# Side-chain swaps in a nanobody against a C6 finger domain protein

A lone histidine sits in a loop of this binding site, among tyrosines, prolines and acidic side chains. The target is a C6 finger domain protein from leotiomyceta, possibly a single domain of it, and the binder is a 113-residue nanobody. Every structure and outcome here is a computed prediction, not a laboratory measurement.

Target sequence: MINVNRSLFKLAFTNPCLMHASLAVALTYDRYLNTSSSSPRSLEECYHWSQSTALFNKKLREPVKTQDKDPIWGTAAALAVLTFSSPDAYRPEDSWPLKTGDDHLDWVSMISGKMSLWNMVDPLRNDSLFRVMAVTIAQMQAPLPDVGVEGIPEALASICQLNQTSTSESPYFYAAHAVSQILYLPDSEVTTGQTQLFTHRIEGPFKELLLSRDPVALLLLYIWYRKAGRSIWWVELRARVECPAICLYLQRYHADDVAVHALLQSDITIR

Starting nanobody: QVQLQESGGGLVQPGGSLRLSCAASGTNFRLNTLGWYRQAPGKERELVASIPRDGHKNYAESVEGRFTISRDNVKNTLYLQMNSLKPEDTAMYYCRDFNSGSWGQGTQVTVSS

Positions are numbered sequentially along each chain, without an antibody numbering scheme. Each mutant was made from, and compared with, the working design, meaning the best one so far.

## N to I at position 58

The binder's N58, in CDR2, lay against target R213 and hydrogen-bonded to target Y249. Relative to the working design, isoleucine weakened the predicted association and was dropped. I58 still met R213, but its hydrocarbon side chain could not bond to Y249, a likely cause of the loss. The binder's S50 also let go of target S212.

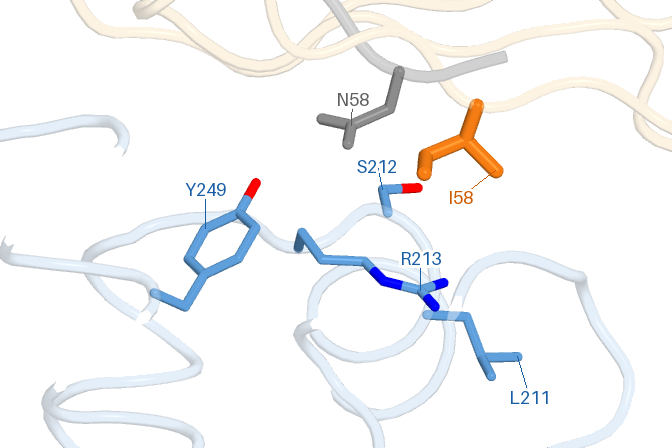
N to I at position 58 near target S212, R213 and Y249, with the old side chain gray, the new one orange and target residues blue. Throughout, dashed lines are the polar contacts of just the one model drawn; the description keeps to bonds found in a majority of the models.

## L to R at position 31 and S to N at position 100

In CDR1, L31 rested on target Q161, while S100 in CDR3 only grazed target E169. The double mutant was predicted to associate far less readily and was set aside. It had no reliable placement on the target. A long, charged arginine may have suited the leucine's spot poorly, but either swap could have been responsible.

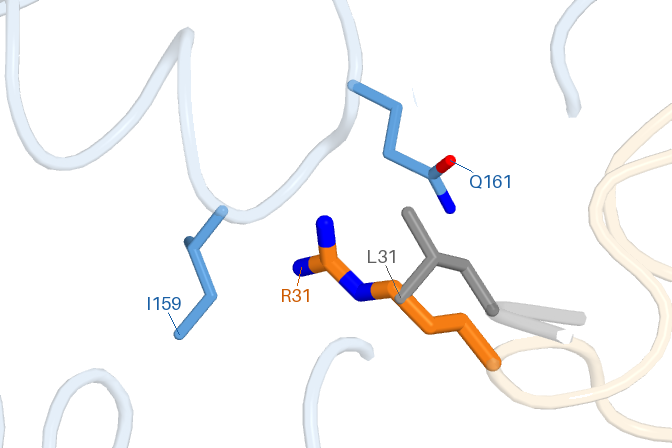
L to R at position 31, with target I159 and Q161.

## N to G at position 32 and T to L at position 33

In CDR1, N32 brushed target Q161, and T33 sat against target D214 and hydrogen-bonded to it. Predicted affinity fell sharply, and the pair was rejected. No dependable bound structure emerged. Leucine lacks the hydroxyl that served D214, and glycine can loosen a loop, but these effects could not be separated.

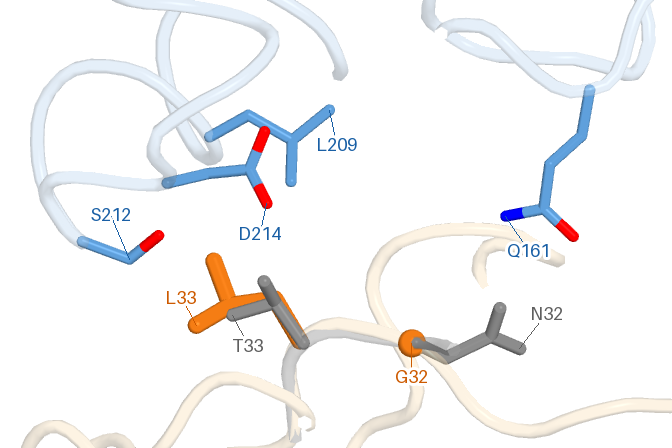
N to G at position 32 and T to L at position 33, laid onto the earlier design's pose, with target Q161, L209, S212 and D214.

## R to K at position 53

R53, in CDR2, formed a salt bridge with target D257. Putting lysine there was expected to make binding much weaker, so arginine stayed. The mutant could not be placed with confidence even though it kept the positive charge. Arginine's longer reach and flat guanidinium group, which can engage both oxygens of a carboxylate, probably mattered.

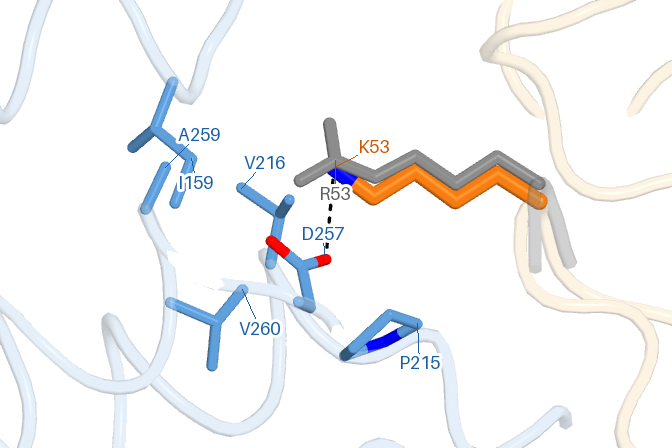
R to K at position 53, with target P215, V216 and D257.

## N to D at position 58 and F to A at position 98

N58 touched target R213 and Y249, and the ring of F98 in CDR3 covered target E208, L209 and S212. The modelled interaction suffered badly, and neither swap was kept. The binding arrangement became uncertain. Alanine would leave much of that helical patch uncovered, though this mutant alone could not apportion the blame.

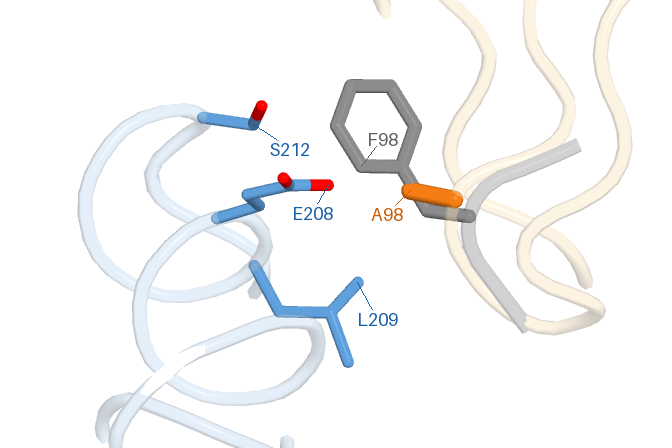
F to A at position 98, with target E208, L209 and S212.

## N to V at position 99

N99, in CDR3, made only glancing contact with target Q161, E169, S170, P171, Y172 and L209. Valine strengthened the predicted association, and this mutant became the working design. V99 settled against Y172. A compact nonpolar group probably suited the tyrosine ring better than an amide with no firm hydrogen-bond partner on the target.

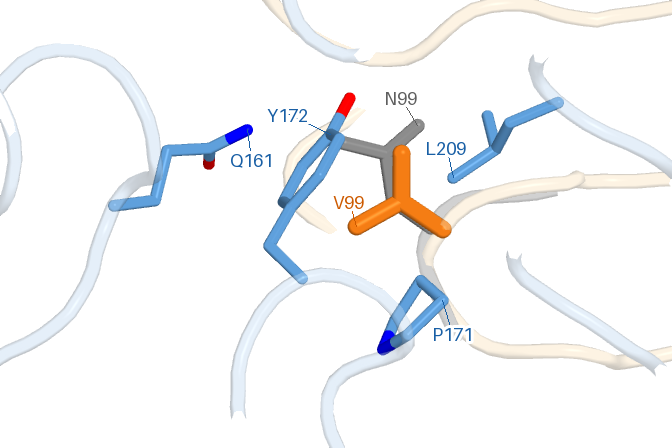
N to V at position 99, with target Q161, P171, Y172 and L209.

## V to I at position 99

The newly installed V99 leaned on target Y172. The isoleucine mutant was predicted to associate far less readily, so valine remained. I99 touched both Y172 and L209, but over in CDR2 the binder's D54 lost its hydrogen bond to target H254. One extra carbon may have nudged the whole nanobody out of position, although the contacts did not fully explain so large a drop.

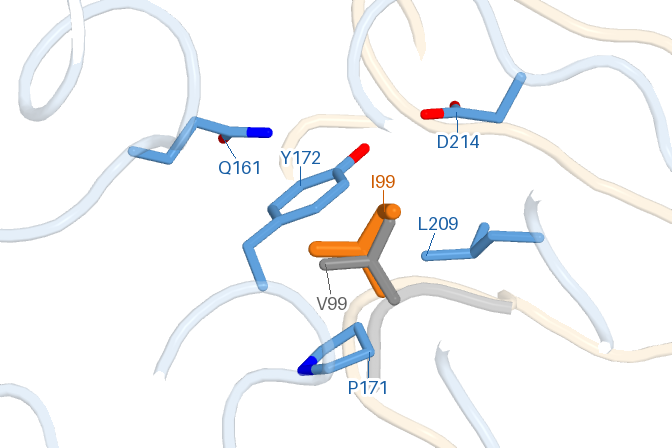
V to I at position 99, with target P171, Y172 and L209.

## N to D at position 58

Here N58, still against target R213 and bonded to target Y249, was changed by itself. Predicted affinity went down, and the swap was discarded. D58 made a salt bridge with R213 but gave up Y249, and the binder's T33 no longer pressed on target D214. Both isoleucine and aspartate had lost the Y249 bond, suggesting that the neutral amide was worth more than an ion pair. This loss was milder than the earlier double mutant's, hinting that alanine at 98 had done harm too.

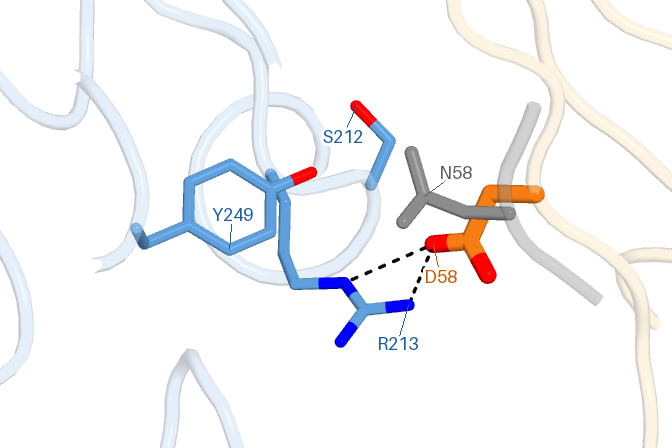
N to D at position 58, with target S212, R213 and Y249.

## P to T at position 52

P52, in CDR2, nestled against target P215 and H254. Adding threonine was expected to make binding tighter, and it joined V99 in the working design. T52 kept both contacts while its neighbors rearranged. The binder's H56 gained a hydrogen bond to target Y249, and S50 bonded to the side chain of target S212 instead of its backbone. Binder N58 and F98 eased away from target R213 and S212, respectively. Removing proline's rigid ring may have let the loop seat itself better.

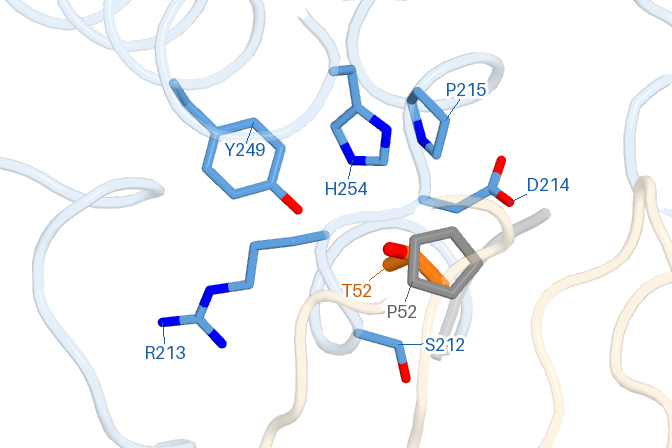
P to T at position 52, with target P215, Y249 and H254.

## D to S at position 54 and G to Q at position 101

D54, in CDR2, touched and hydrogen-bonded to target H254, but lay near the like charge of target D257. The binder's G101, in CDR3, had no stable contact. The modelled interaction benefited, and both swaps were carried forward. S54 preserved the H254 contacts without the negative charge. Q101 bonded to the backbone of target E169 and lay on target P171 and P205, while the binder's F98 regained target S212. Either relief of repulsion or the added contacts could have explained the gain.

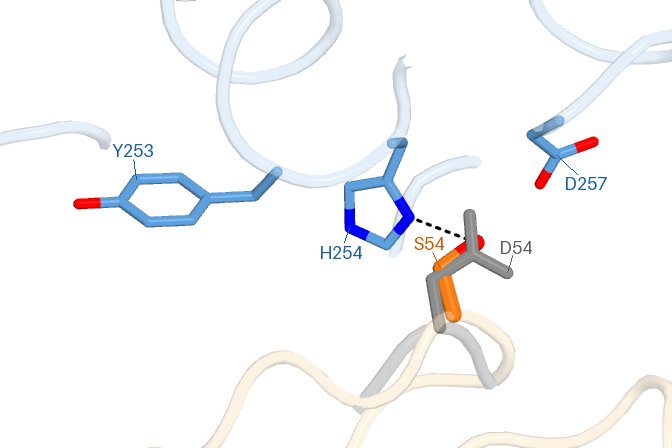
D to S at position 54, with target Y253, H254 and D257.

## F to L at position 98

F98 spanned target E208, L209 and S212. Leucine left the predicted association essentially unaltered, and the working design kept phenylalanine. L98 touched only L209, while the binder's N58 traded a bond to the target S212 backbone for one to target R213. Nonpolar cover of L209 was apparently the main requirement, and an aromatic ring was optional.

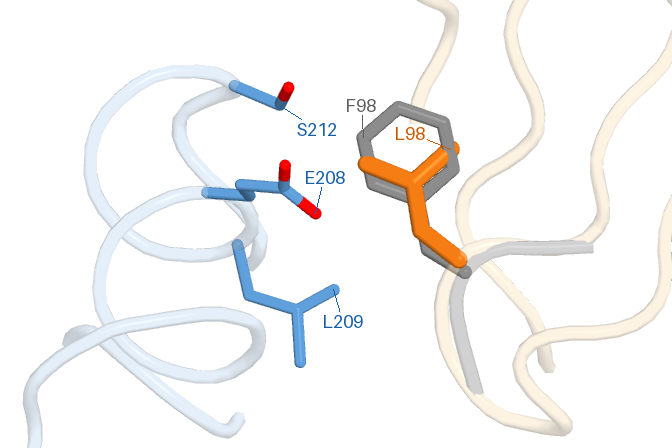
F to L at position 98, with target E208, L209 and S212.

## T to H at position 33

T33 lay against target D214 and hydrogen-bonded to it. The histidine mutant was predicted to associate far less readily and was not kept. H33 retained the bond and also reached target L209 and S212. In CDR2, however, R53 came off target P215 and H56 lost its bond to target Y249. The bulkier ring probably pushed that loop away, which would also fit the poor result of the mutant carrying leucine here.

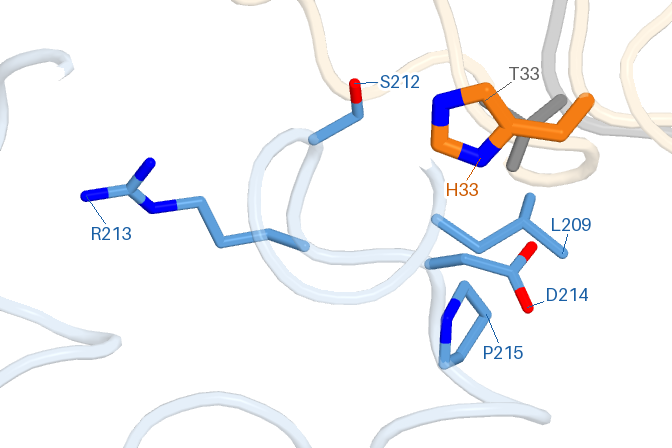
T to H at position 33, with target L209, S212, D214 and P215.

## S to F at position 50

By this stage S50, in CDR2, only skimmed target S212. With phenylalanine, predicted affinity dropped steeply, so serine stayed. F50 pressed on S212, and the binder's N58 lost its hydrogen bond to that residue's backbone. The light contact of serine evidently had not meant there was room for a large ring.

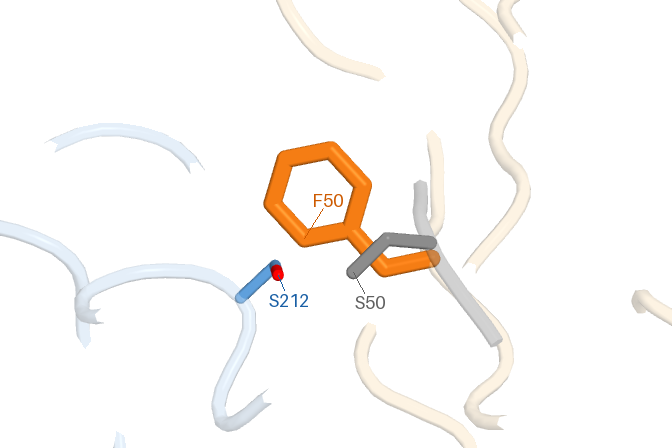
S to F at position 50, with target S212.

## H to I at position 56

H56, in CDR2, lay against target Y249 and Y253 and hydrogen-bonded to Y249. Introducing isoleucine was expected to weaken binding, and histidine was retained. I56 kept only Y253. A flat, polar ring could likely serve both tyrosines in a way that a branched hydrocarbon could not.

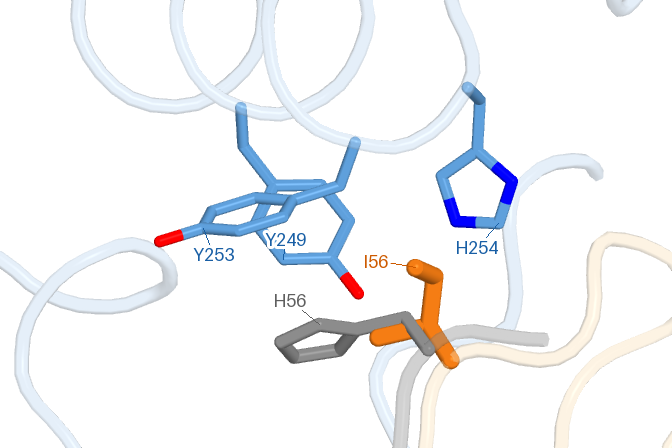
H to I at position 56, with target Y249, Y253 and H254.

## Q to G at position 101

The binder's Q101 bonded to the target E169 backbone and touched target P171 and P205. The modelled interaction was largely unaffected by restoring glycine, and the working design kept glutamine. Those contacts vanished, as did that of binder F98 with target S212, at little apparent cost. The earlier paired gain therefore probably came mainly from serine at 54.

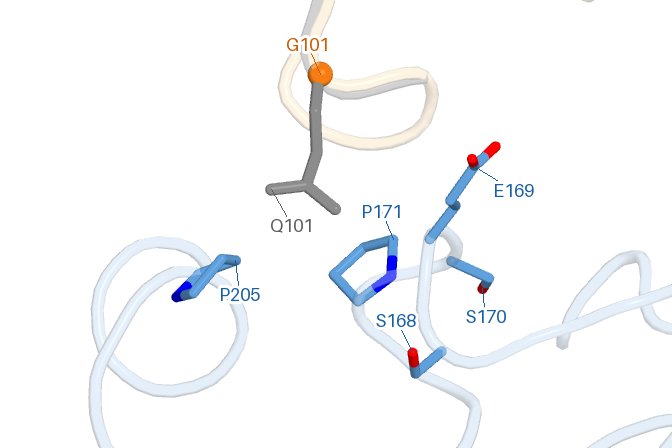
Q to G at position 101, with target E169, P171 and P205.

## The resulting design

The best design carried P to T at position 52, D to S at position 54, N to V at position 99 and G to Q at position 101. Its predicted binding was far better than that of the starting nanobody, and its interface was modelled with confidence.

Final nanobody: QVQLQESGGGLVQPGGSLRLSCAASGTNFRLNTLGWYRQAPGKERELVASITRSGHKNYAESVEGRFTISRDNVKNTLYLQMNSLKPEDTAMYYCRDFVSQSWGQGTQVTVSS

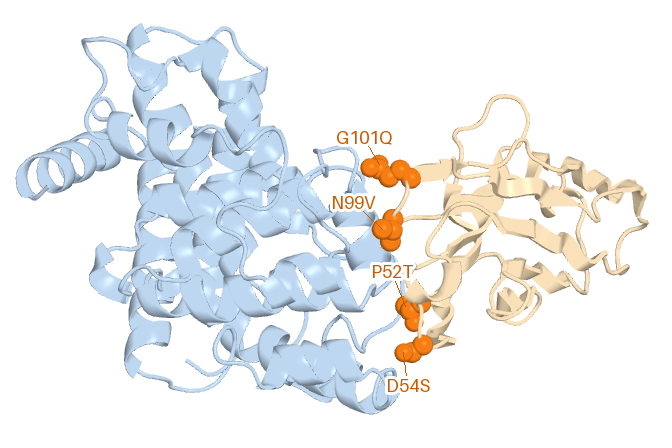
The whole final complex, with the target pale blue, the binder pale orange and side chains that differ from the start as orange spheres.

## What this target wants from a binder

The predictions favored a closely fitted, mostly polar CDR2. That meant arginine at 53 for target D257, threonine at 52 and uncharged serine at 54 around target H254, histidine at 56 for target Y249 and Y253, and asparagine at 58, which finally bonded to the target S212 backbone. In CDR1, they favored a small hydrogen-bonding threonine at 33 for target D214. The binder's N28, L31 and N32 met target Q161, but were never tested individually.

In CDR3, the predictions favored valine at 99 against target Y172 and a sizeable nonpolar residue, phenylalanine or leucine, at 98 over target L209. Position 101 mattered little.

They argued against extra bulk at 33, 50 and 99, lysine at 53, isoleucine at 56 or 58, and negative charge at 58 and probably 54. Added contacts did not pay when they came at the expense of CDR2's hydrogen bonds.